# Mutations at the interface between a nanobody and a HigB family toxin

The nanobody covered a largely hydrophobic strand surface, bordered by a charged helix and a polar loop, on a type II toxin-antitoxin system HigB family toxin from Marinobacter. All structures and binding outcomes described here were computed, and none was measured.

Target sequence: MRLVGRERVSSSNIGDPSAQAWLSVWMSEISEAQWSSPCDLLDHYPSAQDQGNGMFLFSIGDRGLYLEVLISFSQKIACILHISESNES

Starting nanobody: EVQLQASGGGLVQAGGSLRLSCAASRSLSDFVFFGWYRQAPGKQRELVASILGDDTTYYPDSVKGRFAISRDNAENTVYLQMNSLKPEDTAVYYCNTYDEGDQEFWGQGTQVTVSS

Residues were numbered sequentially along each chain, without an antibody numbering scheme. At the start, CDR1 lay against target V4, I77, C79 and L81, while CDR2 reached from target M55 and L70 to the loop bearing S74 and Q75. CDR3 covered the target's N-terminal region, including the helical residues R6, E7 and R8.

## 1. V32Y and Y58M

In the starting nanobody, V32 of CDR1 rested on target V4 and I77, and Y58 of CDR2 on target M55 and L70. Replacing both made a far poorer predicted binder. The complex could not be modelled reliably, so the cause was unclear, although tyrosine may have been too large for position 32.

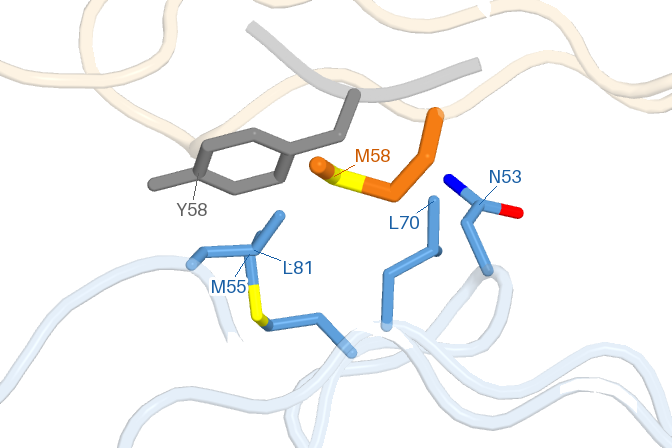
Y58M is shown with the old side chain in gray, the new one in orange, and target N53, M55, L70 and L81 in blue. Throughout, dashed lines are the polar contacts of just the one model drawn; the text follows the consensus of the predictions, so the two can differ.

## 2. Y58H and E104H

Histidine replaced both Y58, over target M55 and L70, and E104 of CDR3, which formed a salt bridge with target R8 but lay near the similarly charged E7. Predicted binding was improved, and this variant became the running best. H58 kept the tyrosine's partners, while H104 packed against target E7. Relief of charge repulsion plausibly outweighed the lost salt bridge, though neither mutation was tested alone.

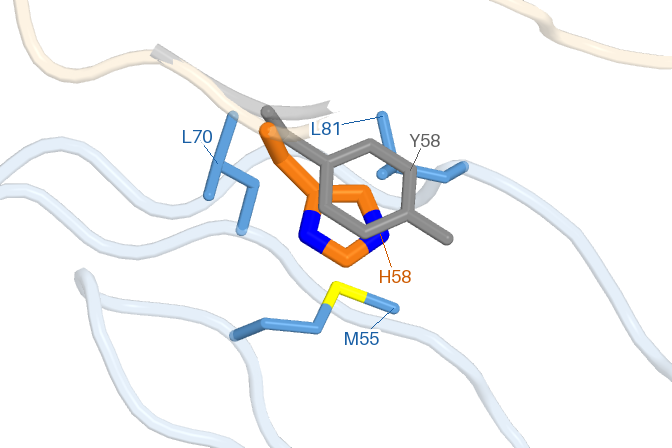
Y58H is shown beside target M55, L70 and L81.

## 3. Y98H and D102P

In CDR3, Y98 covered target V4, G5, E7 and R8, while D102 hydrogen-bonded to the target backbone at G5 and R6 and paired with the R6 charge. The predicted effect was strongly negative. H98 retained hydrogen bonds to target E7 and R8 but packed only against V4, P102 merely grazed E7, and binder E100 lost its backbone bond to target R2. Both the smaller ring and the missing carboxylate probably loosened the loop's hold.

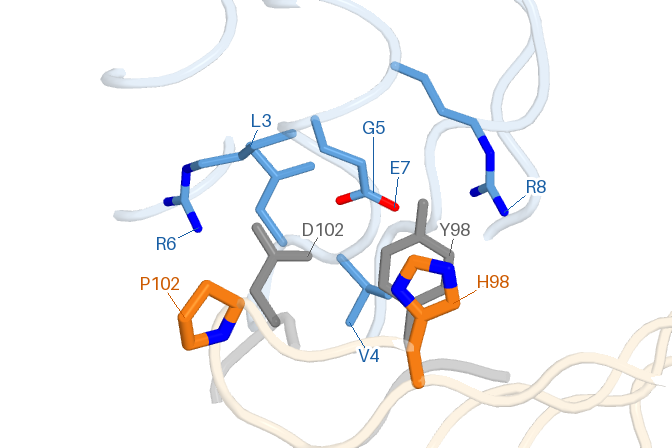
Y98H and D102P are shown along target residues L3 to R8.

## 4. L52F and G53K

Within CDR2, L52 contacted target L70, I71 and S72, and G53 brushed target Q75. Predicted binding was essentially unchanged, and the mutations were not kept. The nanobody shifted: F52 reached target I77, Y98 reached target C79, and W106 hydrogen-bonded to target E7. These gains may have been offset by lost CDR1 packing and by binder R45 approaching target R8.

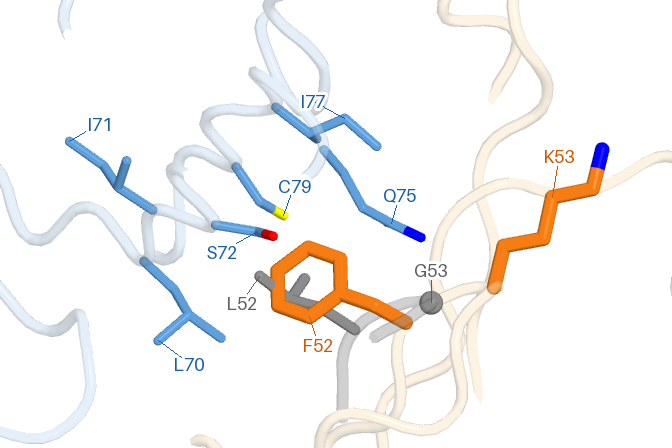
L52F and G53K are shown with target L70, S72, Q75 and I77.

## 5. G53A and Y98R

This variant altered G53, near target Q75, and Y98, whose ring spanned target V4, G5, E7 and R8. Predicted affinity was lower. R98 formed a salt bridge with target E7 but brought its positive charge near R8, and binder D54, N96 and E100 lost hydrogen bonds. Arginine may have suited this mixed-charge patch less well than a neutral ring.

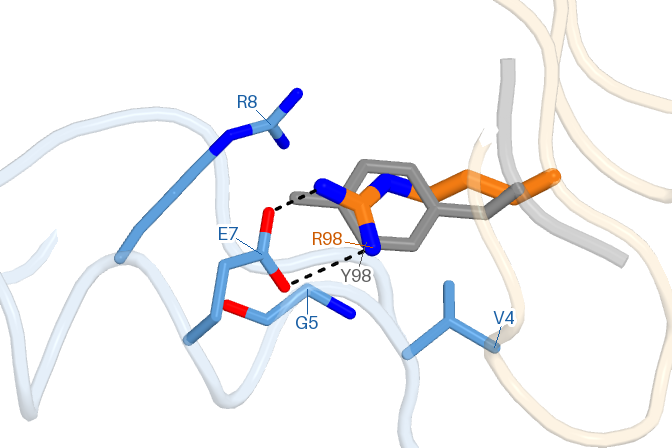
Y98R is shown with target V4, G5, E7 and R8.

## 6. S50Y and H104K

S50 of CDR2 lightly touched target L70 and L81, and H104 lay against target E7. Together, these mutations were expected to hurt binding severely. No dependable binding geometry emerged, so crowding by the much larger tyrosine remained only a possibility.

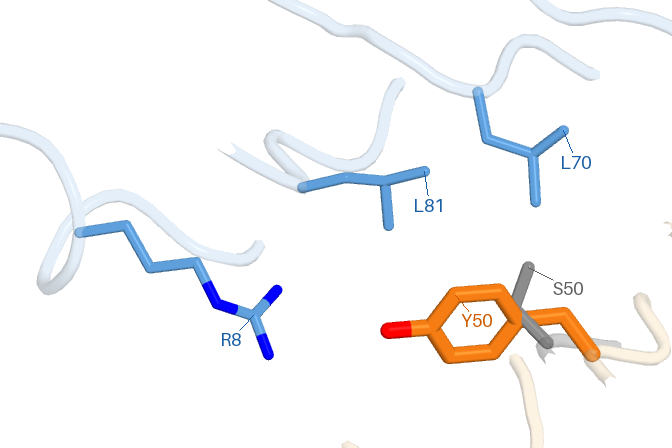
S50Y is shown near target R8, L70 and L81.

## 7. H58L and E100S

H58 sat on target M55 and L70, while E100 of CDR3 held target R2 through packing and a backbone hydrogen bond. The variant was a poorer predicted binder than the running best. Both new residues kept the same partners, leaving the decline unexplained.

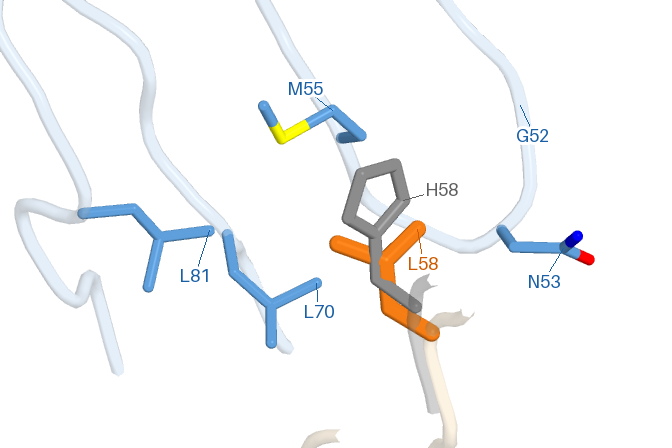
H58L is shown with target G52, N53, M55, L70 and L81.

## 8. H58L and E100Y

Leucine again replaced H58 over target M55 and L70, now with tyrosine replacing E100 beside target R2. Predicted binding was reduced. The contacts again persisted. The shared leucine was a possible cause, perhaps because a flat ring fitted this surface better.

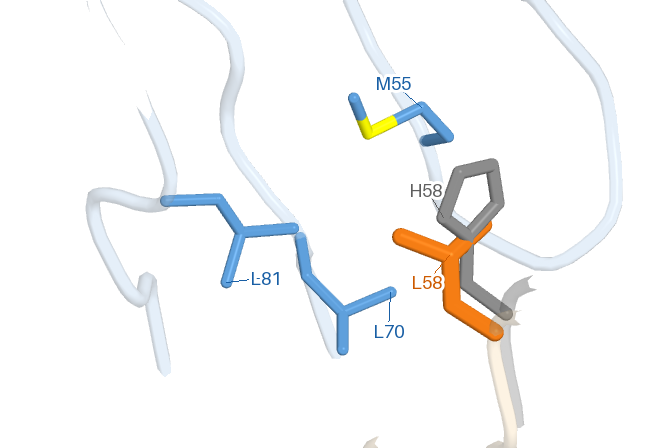
H58L is shown against target M55, L70 and L81.

## 9. H58Y and Q103R

H58, on target M55 and L70, reverted to tyrosine, and arginine replaced Q103, a CDR3 residue without a stable target partner. The predicted effect was neutral, and the running best was retained. Y58 packed as histidine had, and R103 stayed unengaged. The apparent equivalence of the rings hinted, without proving it, that the gain in variant 2 arose at position 104.

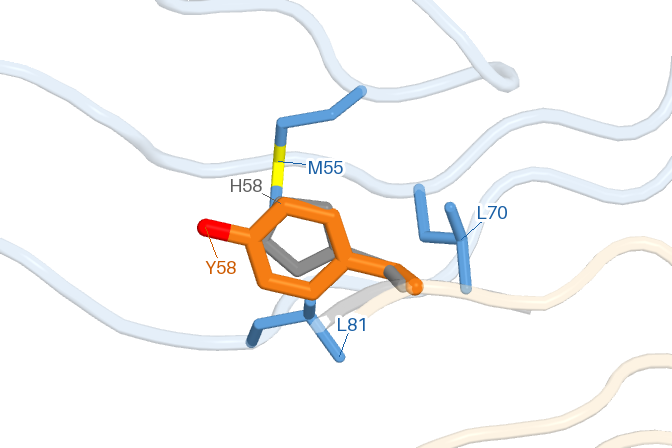
H58Y is shown beside target M55, L70 and L81.

## 10. F33I and E100Y

F33 of CDR1 contacted target C79 and L81, and E100 adjoined target R2. Predicted affinity was higher, and both mutations entered the running best. I33 retained only target C79, Y100 preserved the interactions with R2, and binder N96 lost its hydrogen bond to target R8. These contacts did not account for the gain, and neither mutation could be credited separately.

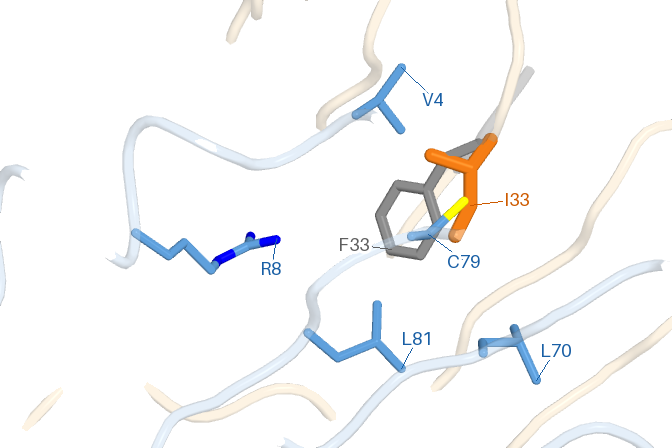
F33I is shown among target V4, R8, L70, C79 and L81.

## 11. H58F and D102L

Hydrophobic residues replaced H58, on target M55 and L70, and D102, which engaged target V4, G5 and R6. Predicted binding fell sharply. The nanobody could not be placed with confidence. Leucine's inability to supply aspartate's salt bridge and side-chain hydrogen bonds offered a plausible reason.

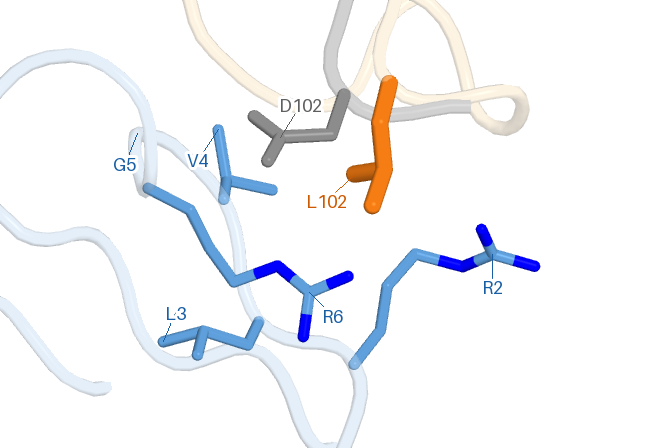
D102L is shown along target residues R2 to R6.

## 12. D99E and Y100D

In CDR3, D99 scarcely reached target V4, whereas Y100 packed against target R2 and made a backbone hydrogen bond with it. This was a much poorer predicted binder. D100 exchanged those interactions for a salt bridge with R2, and binder D102 came near the negative charge of target E7. The new ion pair apparently could not compensate for a disturbed loop.

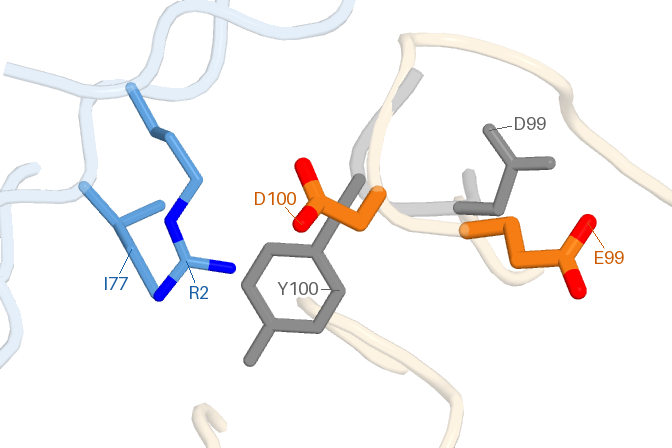
D99E and Y100D are shown with target R2 and I77.

## 13. I33M and L52N

I33 rested on target C79, and L52 on target L70 and S72. Changing them to methionine and asparagine gave far lower predicted affinity. The modelled arrangement was too uncertain to assign contacts, but a polar amide may have been a poor neighbour for target L70.

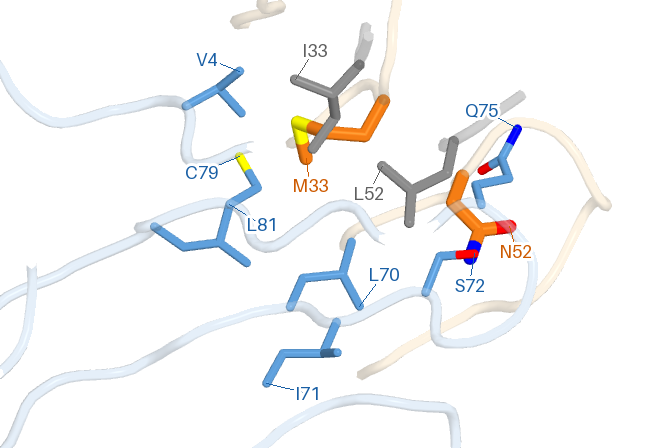
I33M and L52N are shown near target V4, L70, S72 and C79.

## 14. G53P and T56I

In CDR2, G53 made only glancing contact with target Q75, while T56 lay on target L70. The predicted effect was positive, making this the new running best. P53 packed against target I77, and I56 reached S72 as well as L70. Added hydrophobic contact and a stiffer loop could each have contributed.

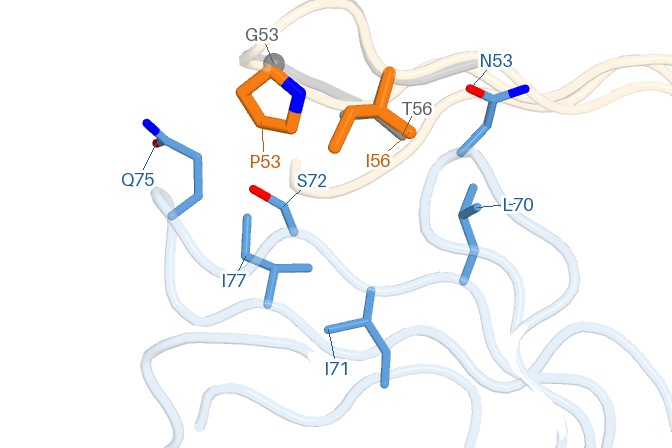
G53P and T56I are shown with target L70, S72, Q75 and I77.

## 15. D54S and H104S

D54 of CDR2 hydrogen-bonded to target S72 and S74 and leaned on Q75, while H104 contacted target E7. Serine at both positions was expected to hurt binding. S54 kept only the bond to S72, and S104 traded packing for a hydrogen bond to E7. The shorter side chains probably covered the target less fully.

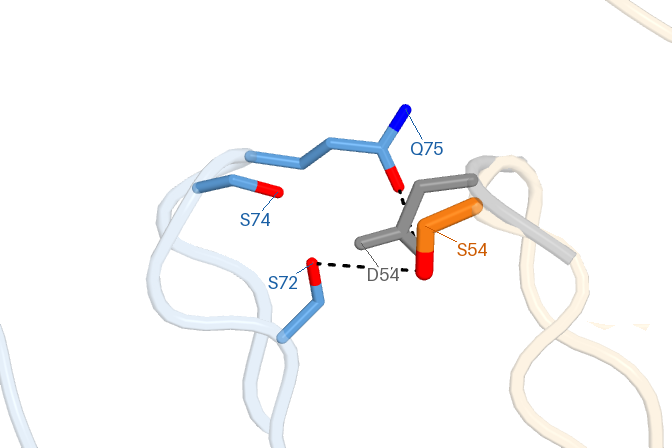
D54S is shown beside target S72, S74 and Q75.

## 16. D54N and D99S

This variant neutralized D54, which engaged target S72, S74 and Q75, and D99, which skimmed target V4. Predicted binding was greatly reduced. The new residues reproduced the old contacts, which therefore offered no explanation. Loss of negative charge may have mattered, or binder D99 may have helped to shape CDR3.

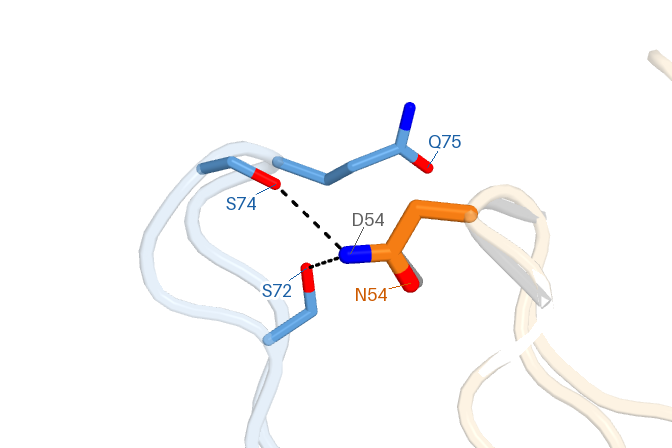
D54N is shown with target S72, S74 and Q75.

## 17. I56Y and Y100Q

I56 lay across target L70 and S72, and Y100 against target R2. Predicted affinity was much lower than for the running best. Y56 turned instead to target N53 and G54, bonding to their backbone. Q100 added a hydrogen bond to target R2, but binder Y98 and D102 lost packing with target E7 and R6, respectively. The new polar bonds seemed insufficient to replace the lost packing.

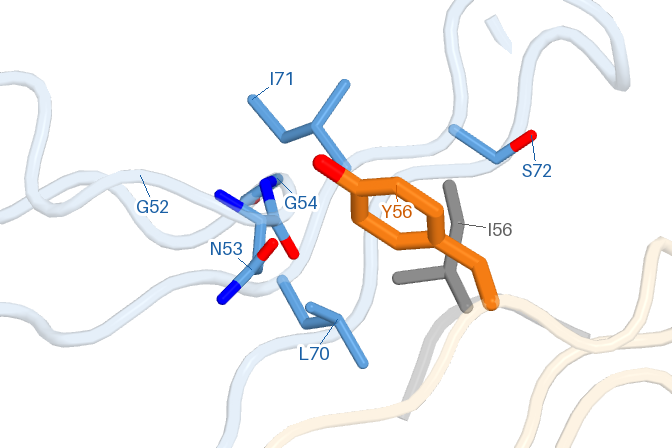
I56Y is shown with target N53, G54, L70 and S72.

## 18. V32F and I33Q

In CDR1, V32 contacted target V4 and I77, and I33 contacted target C79. The predicted effect was large and negative. No trustworthy model of the complex resulted. As in variant 1, an aromatic ring may have overfilled position 32, although glutamine also brought polarity to a hydrophobic patch.

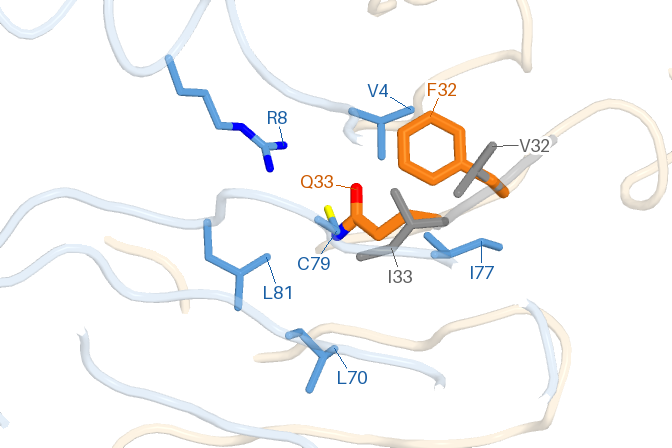
V32F and I33Q are shown near target V4, I77, C79 and L81.

## The final design and the target's preferences

Variant 14 was the best overall and a far better predicted binder than the start. It carried F33I, G53P, T56I, Y58H, E100Y and E104H, and its interface was modelled with confidence.

Final nanobody: EVQLQASGGGLVQAGGSLRLSCAASRSLSDFVIFGWYRQAPGKQRELVASILPDDITHYPDSVKGRFAISRDNAENTVYLQMNSLKPEDTAVYYCNTYDYGDQHFWGQGTQVTVSS

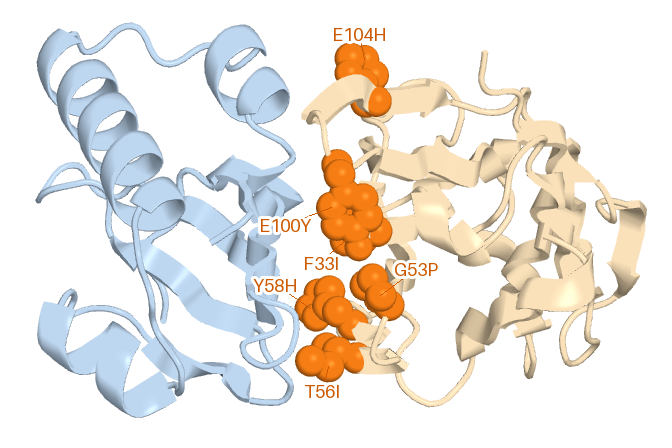
The whole final complex is shown with the target in pale blue, the binder in pale orange, and side chains that differ from the start as orange spheres.

Because mutations came in pairs, preferences at single positions remained inferences. Over the target's strands, the predictions favored aliphatic side chains: binder V32 and P53 on target I77, I33 on target C79, L47 on target L81, and L52 and I56 on target L70. Histidine or tyrosine suited position 58, over target M55.

At the polar edges, they favored aspartate at binder position 54, facing target S72 and S74, and at 102, facing target G5 and R6. Rings suited the rest of the CDR3 interface, with Y98 across target V4 and the helix, Y100 at target R2, and H104 at target E7. Binder Y37 and N96 supplied hydrogen bonds to target R8.

The predictions disfavored variants that placed large aromatics at binder positions 32, 50 or 56, amides at 33 or 52, or leucine at 58, as well as those that replaced D54, Y98, D99 or D102. They also argued against giving up established packing for a new salt bridge or hydrogen bond.